# Editing a nanobody against a glyoxalase-like protein

The target is a glyoxalase-like domain-containing protein from Actinomycetes. Its site combines an aspartate-rich loop with hydrophobic side chains on neighbouring strands and loops.

Target sequence: MRISGHKVRVREADVALRWTWLVVDSVAPVPLARFWADVFGVEPEQDDDGDWTVAVPDSSVQLLFTAVPESKTLKNRLHLDLSPSSPEEQAAEVERLIGLGATRADVGQTGEESWVVLADPSGNEFCVLSGRD

Starting nanobody: EVQLVESGGGLVQPGGSLRLSCAASGFTFGERKMSWVRQAPGKGLEWIGRIDKFGRTYYNPSLESLVTISRDNSKNTLYLQMNSLRAEDTATYYCARMGGAEVDELSLIDYWGQGTTVTVSS

The two are predicted to dock like this:
Amino acid sequence: MRISGHKVRVREADVALRWTWLVVDSVAPVPLARFWADVFGVEPEQDDDGDWTVAVPDSSVQLLFTAVPESKTLKNRLHLDLSPSSPEEQAAEVERLIGLGATRADVGQTGEESWVVLADPSGNEFCVLSGRD
Amino acid sequence: EVQLVESGGGLVQPGGSLRLSCAASGFTFGERKMSWVRQAPGKGLEWIGRIDKFGRTYYNPSLESLVTISRDNSKNTLYLQMNSLRAEDTATYYCARMGGAEVDELSLIDYWGQGTTVTVSS
């Protein structure tokens, strides 16, 4: 019997909030937006305010990249988890992302985990999951 | 038509405080980054700081302790609070709208107000 963990249980039809943006601050938002656009296979768009957006496939949420003067100094408390389409694709996707400018990141993992921790060009940590399902 | 109209300038004594206002019209004020810039007599433009649509502020480090930028989106108004004013703060102060992702804060400005003059003198 398969457990349907991908279905959203909607408790109320009239929720007033929508998730619109995940805002990503960077000292260099243009190349960062290009990186994430290439990760998702889309083109980044500039808005009238001069910020850059990247659509997340199959989602109404967009990444919004905006310039800030301060560099990252601490590990992020929120990060993205990305799943490959299958477990066979994980290693190839990790290498593709490194080729786009990601680096491997150490946040205390032992190397026995099924997921891979990377950092984007601005040092934001994220994970590439195993794709097991 | 985009319009930015500054007010609140005038003569103030050294050590005094002053709040400038900028009334914005002709665009969706609450969705835009805004900036203050000043120009002392015979000097170049000096960027003071900006405020984004989320209300977060970023300042010229040399002025950060002396100024506070705020906004009231319900009134389409940008504010600059200045404290402990000195003679060198004598300048024309401009409200500005930002419109780009370039790295130079002054080159990002797409609309300027007419300016309001602040004179710090005994």

All structures and outcomes here are model predictions rather than experimental results. Numbering is sequential along each chain, not by an antibody scheme.

Initially, the binder's CDR1 loop meets target D48, D49 and D51, while CDR2 reaches residues including target W21, V23, D25, V68 and P69. Each round edits the running best.

## Round 1: Y58->W

Which direction does predicted binding move with Y58->W?

Result: Sharply upward, and W58 is carried forward. This CDR2 tyrosine lies against target V68 and P69. Tryptophan keeps that packing and adds a hydrogen bond to target E70, so its larger ring and NH donor probably suit this hydrophobic patch with an acidic edge. Elsewhere, binder F54 reaches target L64 and binder G100 gains a backbone hydrogen bond with target D49, while binder K53 loses its salt bridge to target D51.

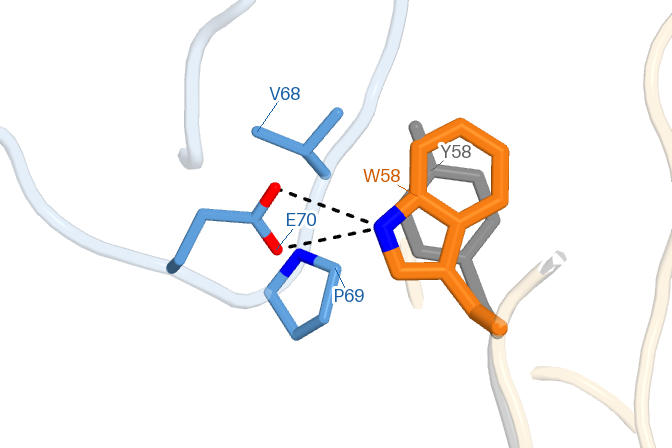
Y58->W beside target V68, P69 and E70, with the old side chain gray, the new one orange and target residues blue. The close-ups each come from a single predicted structure, whose polar contacts are dashed; the discussion ignores those that don't recur across predictions.

## Round 2: R32->K

Is binding lost with R32->K?

Result: Yes, predicted binding declines steeply. In CDR1, arginine rests against target D48 and D49, forms a salt bridge with D49 and hydrogen-bonds to the D48 backbone. Lysine keeps only the hydrogen bond, and binder E31 now sits near the like-charged target D48. Arginine's broad, flat tip apparently supplies something that charge alone cannot.

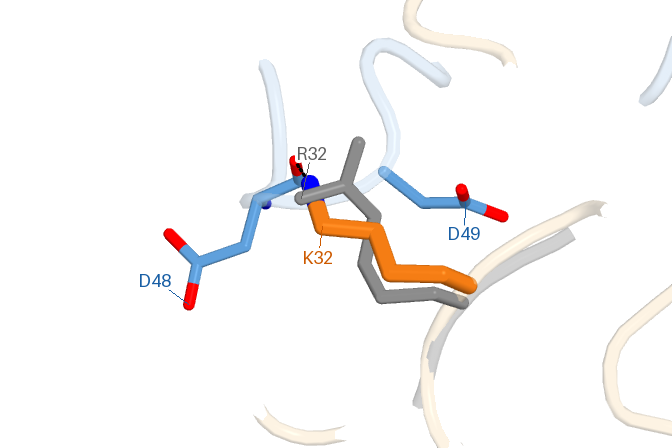
R32->K beside target D48 and D49.

## Round 3: K33->R

True or false: K33->R strengthens binding to the target.

Result: False; modelled binding gets weaker. This CDR1 lysine packs against and hydrogen-bonds to target D49, and forms salt bridges with D49 and D51. Arginine does likewise, but binder G100 loses its backbone bond and binder E31 approaches target D48. The bulkier tip may disturb the surrounding fit.

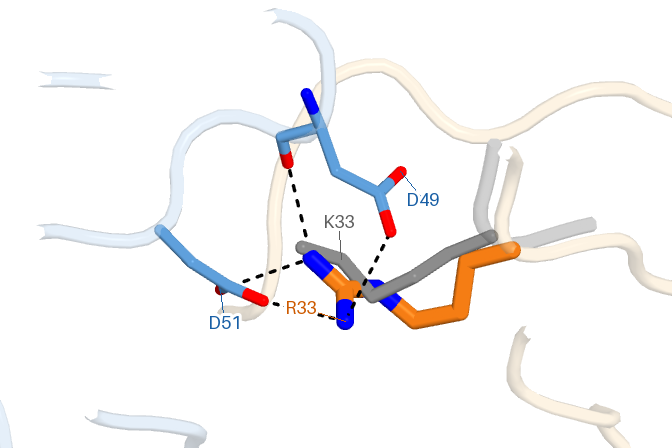
K33->R beside target D49 and D51.

## Round 4: R32->S and E102->Q

Are R32->S and E102->Q expected to increase affinity for the target?

Result: No; a large decrease is expected, and the binder cannot be placed reliably. Serine is probably too short to replace arginine against target D48 and D49, and lacks its charge. E102, in CDR3, only grazes target A67 beforehand, but its share of the loss is unknown.

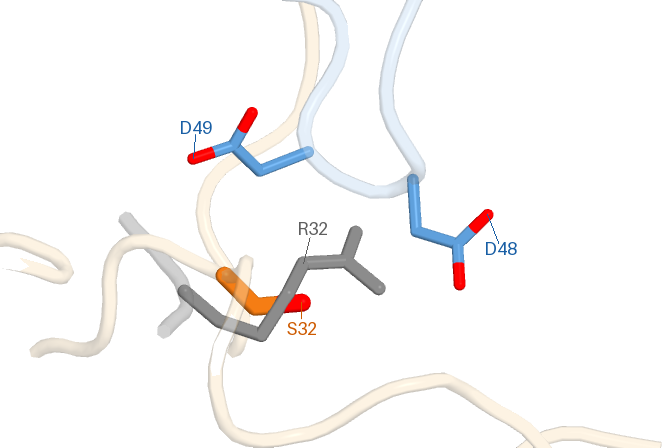
R32->S beside target D48 and D49.

## Round 5: E31->A and R50->K

Would E31->A with R50->K leave the nanobody binding any differently from the running best?

Result: Yes, more weakly, by prediction. Binder position 31, in CDR1, just brushes target D49 either way. In CDR2, lysine loses the hydrogen bond from R50 to the target A67 backbone, although binder K53 regains its salt bridge with target D51. Lysine's shorter reach is a plausible cause, but neither edit is isolated.

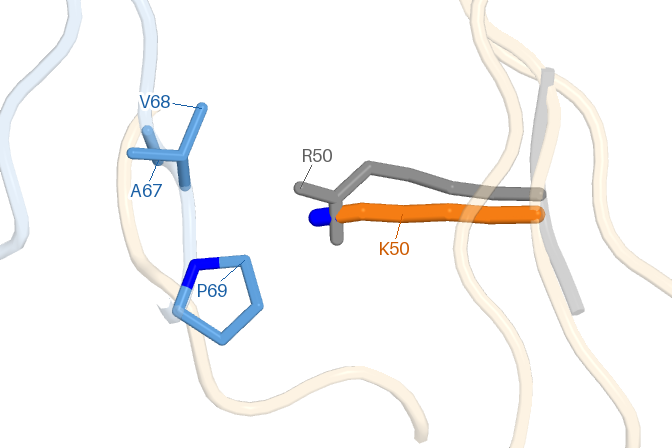
R50->K beside target A67, V68 and P69.

## Round 6: R50->T and F54->Y

Which direction does computed binding move with R50->T and F54->Y?

Result: Far downward, with no dependable model of the complex. Threonine probably cannot reach the target A67 backbone as R50 does. F54, also in CDR2, nestles against target W21, V23 and L64, where an added hydroxyl might lack a partner. Either edit could be responsible.

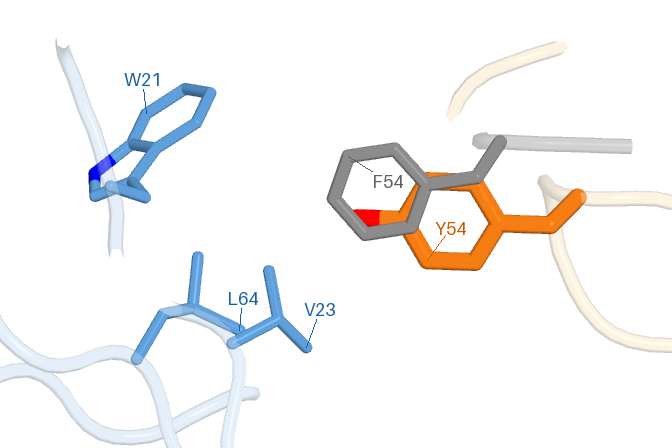
F54->Y beside target W21, V23 and L64.

## Round 7: E102->Y

Is binding lost with E102->Y?

Result: Yes, predicted binding declines. Where glutamate skims target A67, tyrosine packs against both P29 and A67, and binder K53 recovers its salt bridge to target D51. However, binder F54 leaves target L64 and binder G100 loses its bond with target D49. Accommodating the ring seems to cost more than it earns.

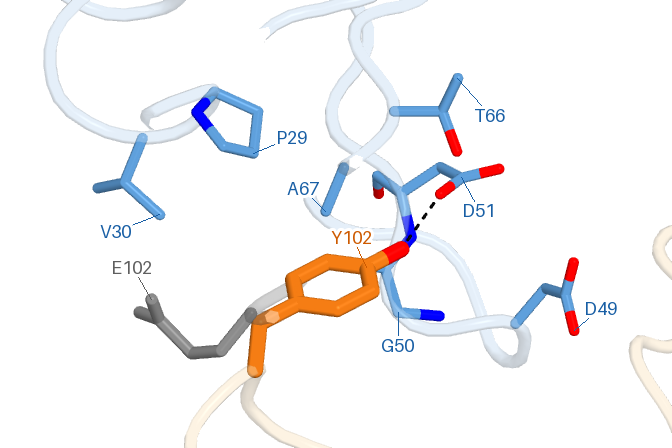
E102->Y with target residues including P29, V30 and A67.

## Round 8: K33->N

True or false: K33->N strengthens binding to the target.

Result: False; predicted binding gets much weaker, and the binder's placement becomes uncertain. Short, neutral asparagine cannot reproduce lysine's salt bridges with target D49 and D51. Together with the arginine result, this suggests that both charge and shape matter here.

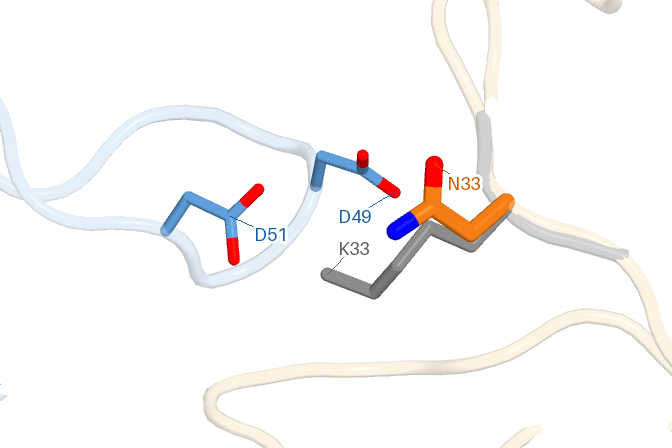
K33->N laid onto the earlier design's pose, beside target D49 and D51.

## Round 9: K33->D and A101->R

Are K33->D and A101->R expected to increase affinity?

Result: No; a large decrease is expected, and no reliable binding arrangement emerges. Aspartate would face the like charges of target D49 and D51. In CDR3, A101 lightly touches target residues including V30, G50 and W52, where arginine may not fit. The two effects cannot be separated.

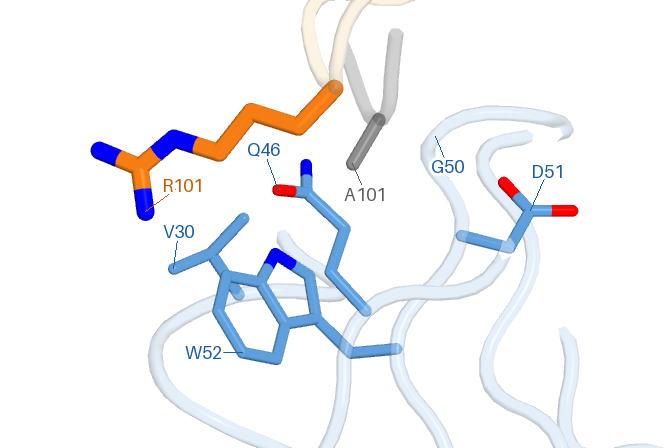
A101->R laid onto the earlier design's pose, near target V30, G50, D51 and W52.

## Round 10: R50->S and W58->P

Would R50->S with W58->P leave the nanobody binding any differently?

Result: Yes, far more weakly in the model, which cannot position it with confidence. Serine probably forfeits the bond to target A67. Proline lacks the indole that meets target V68, P69 and E70, and may also distort the CDR2 backbone. Both edits could contribute.

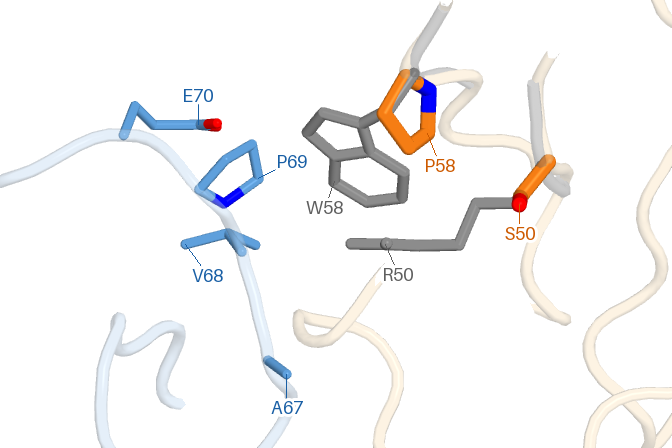
W58->P and R50->S laid onto the earlier design's pose, beside target A67 through E70.

## Round 11: R32->K and K33->R

Which direction does predicted binding move with R32->K and K33->R?

Result: Steeply downward, leaving no trustworthy contacts to inspect. The swap preserves the charge that CDR1 offers target D48, D49 and D51, but each edit is unfavorable alone and neither rescues the other. The acidic loop appears sensitive to which side chain sits where.

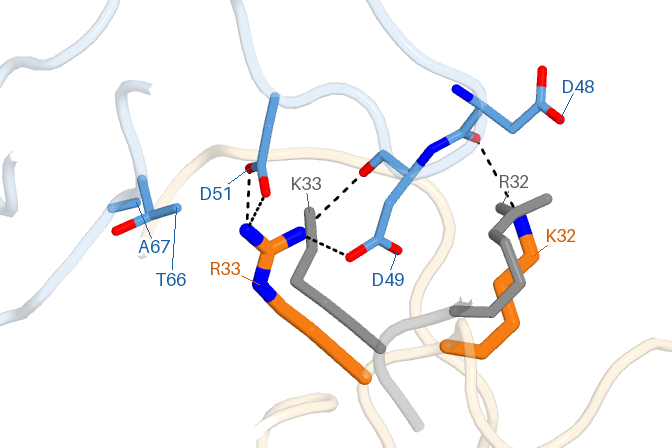
R32->K and K33->R with target residues including D48, D49 and D51.

## Round 12: G100->H and V103->L

Is binding lost with G100->H and V103->L?

Result: Yes, computed binding falls greatly, and the bound geometry is unclear. Both edits enlarge CDR3 residues. G100 bonds backbone to backbone with target D49, while V103 lightly contacts target V27 and A67 through P69. Crowding at either position, or the loss of glycine's flexibility, could explain the fall.

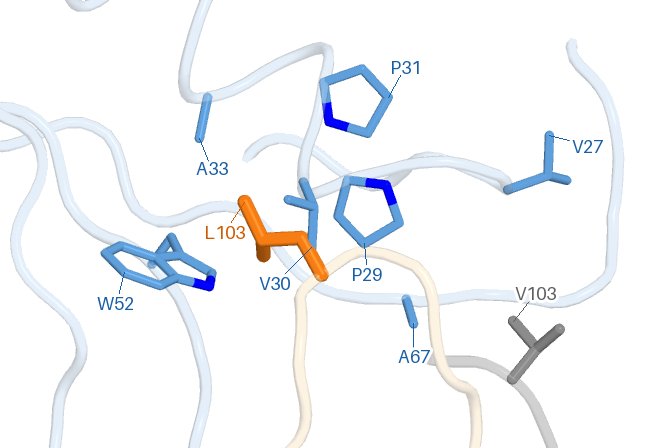
V103->L laid onto the earlier design's pose, near target V27, P29, V30 and A67.

## Round 13: G99->H and L108->M

True or false: G99->H with L108->M strengthens binding to the target.

Result: True, predicted binding improves, and both CDR3 edits join W58 in the running best. G99 hardly meets target D49, whereas histidine lies against D49 and G50 and hydrogen-bonds to the target D48 backbone. Binder position 108 makes no consistent target contact before or after. Histidine's polar ring is thus the likelier contributor, though it is not tested alone.

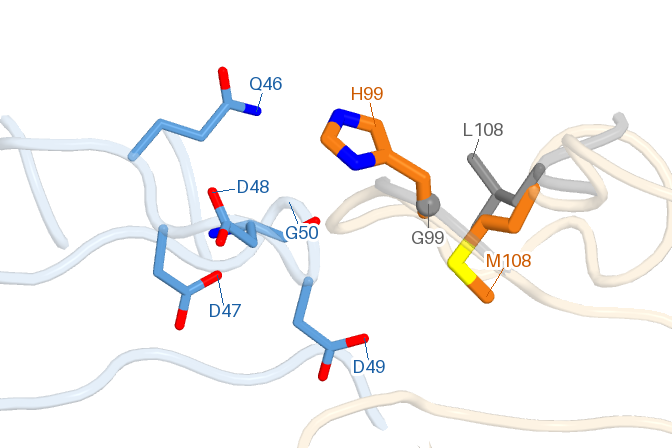
G99->H and L108->M, with target Q46 through G50.

## Round 14: A101->H

Is A101->H expected to increase affinity?

Result: No; a decrease is expected. Alanine sits lightly among target P29, V30, G50, D51, W52 and A67, and histidine packs against V30. The contacts do not explain the loss, though this enclosed spot may prefer a small residue.

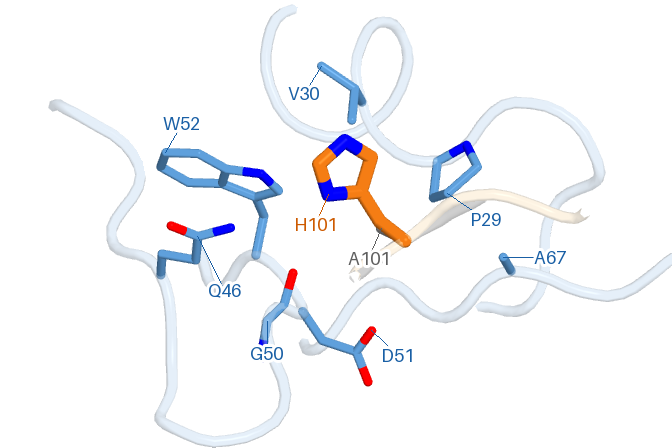
A101->H among target residues including P29, V30 and W52.

## Round 15: E31->N

Would E31->N leave the nanobody binding any differently from the running best?

Result: No, essentially no differently in the prediction, so E31 stays. Glutamate grazes target D49, and asparagine grazes D48 and D49. Removing a negative charge near aspartates might seem helpful, but this position is probably too peripheral to matter much.

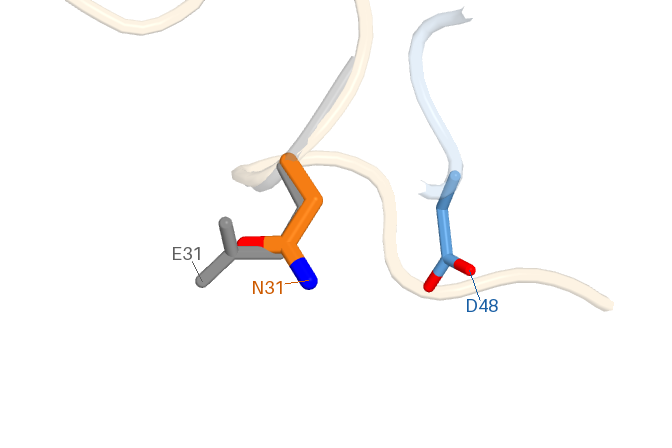
E31->N beside target D48.

## Round 16: G100->Y

Which direction does modelled binding move with G100->Y?

Result: Sharply downward. Tyrosine retains the backbone bond with target D49 and adds packing against target P29, G50 and A67, so the contacts do not account for the drop. Glycine may permit a loop shape or close approach that a large side chain strains.

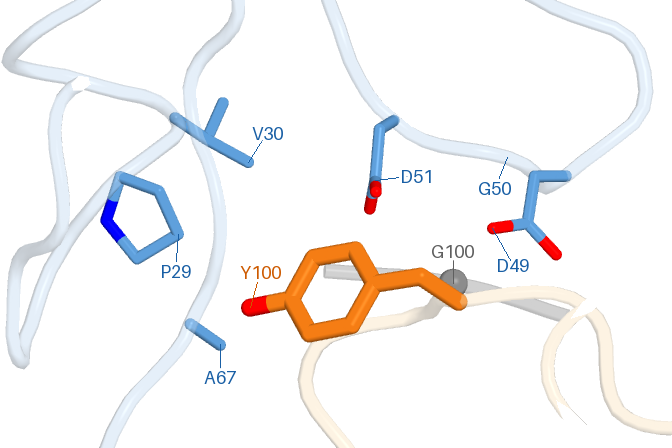
G100->Y among target residues including P29, D49, G50 and A67.

## Round 17: K53->E and W58->N

Is binding lost with K53->E and W58->N?

Result: Yes, predicted binding declines greatly, and no convincing complex emerges. In the running best, CDR2's K53 lies against target W21 and forms a salt bridge with target D47, which would likely repel glutamate. Asparagine would also give up much of tryptophan's surface against target V68 and P69. Neither effect is isolated.

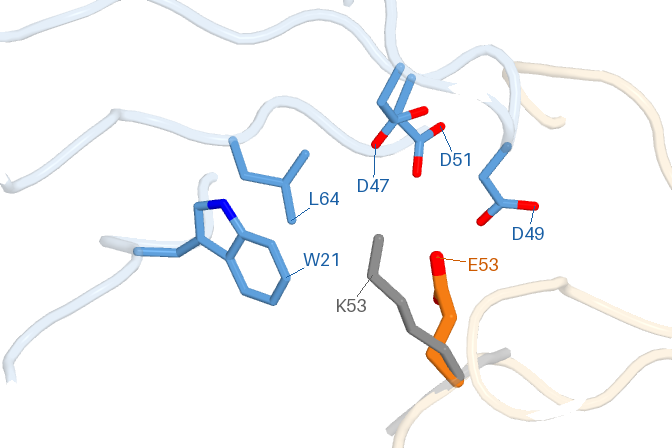
K53->E laid onto the earlier design's pose, near target W21, D47, D49 and D51.

## The final design and what the target wants

The overall best carries Y58->W, G99->H and L108->M. It is predicted to bind far better than the start, with moderate confidence in the modelled interface.

Final sequence: EVQLVESGGGLVQPGGSLRLSCAASGFTFGERKMSWVRQAPGKGLEWIGRIDKFGRTWYNPSLESLVTISRDNSKNTLYLQMNSLRAEDTATYYCARMHGAEVDELSMIDYWGQGTTVTVSS

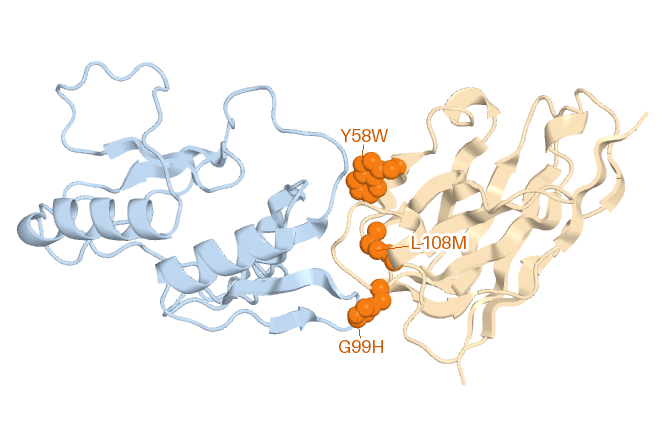
The final complex, with the target pale blue, the binder pale orange and side chains that differ from the start as orange spheres.

The predictions favor positive side chains facing the target's aspartates: specifically arginine at binder position 32 and lysine at 33, around target D49. Binder K53 and R56 add salt bridges to target D47 and D25, though R56 is never varied. Binder H99 and R50 supply hydrogen bonds to the target backbone, with support only from paired edits.

On the hydrophobic patches, the favored design uses aromatic rings: binder W58 against target V68 and P69, with a bond to E70, and binder F54 against target W21, V23 and L64. Binder V103 adds packing against target V27.

The predictions disfavor swapping or removing the basic CDR1 residues, and placing bulky rings at binder positions 100 to 102. Glycine at 100 and alanine at 101 fare better than every replacement tried, even those that make more contact with the target.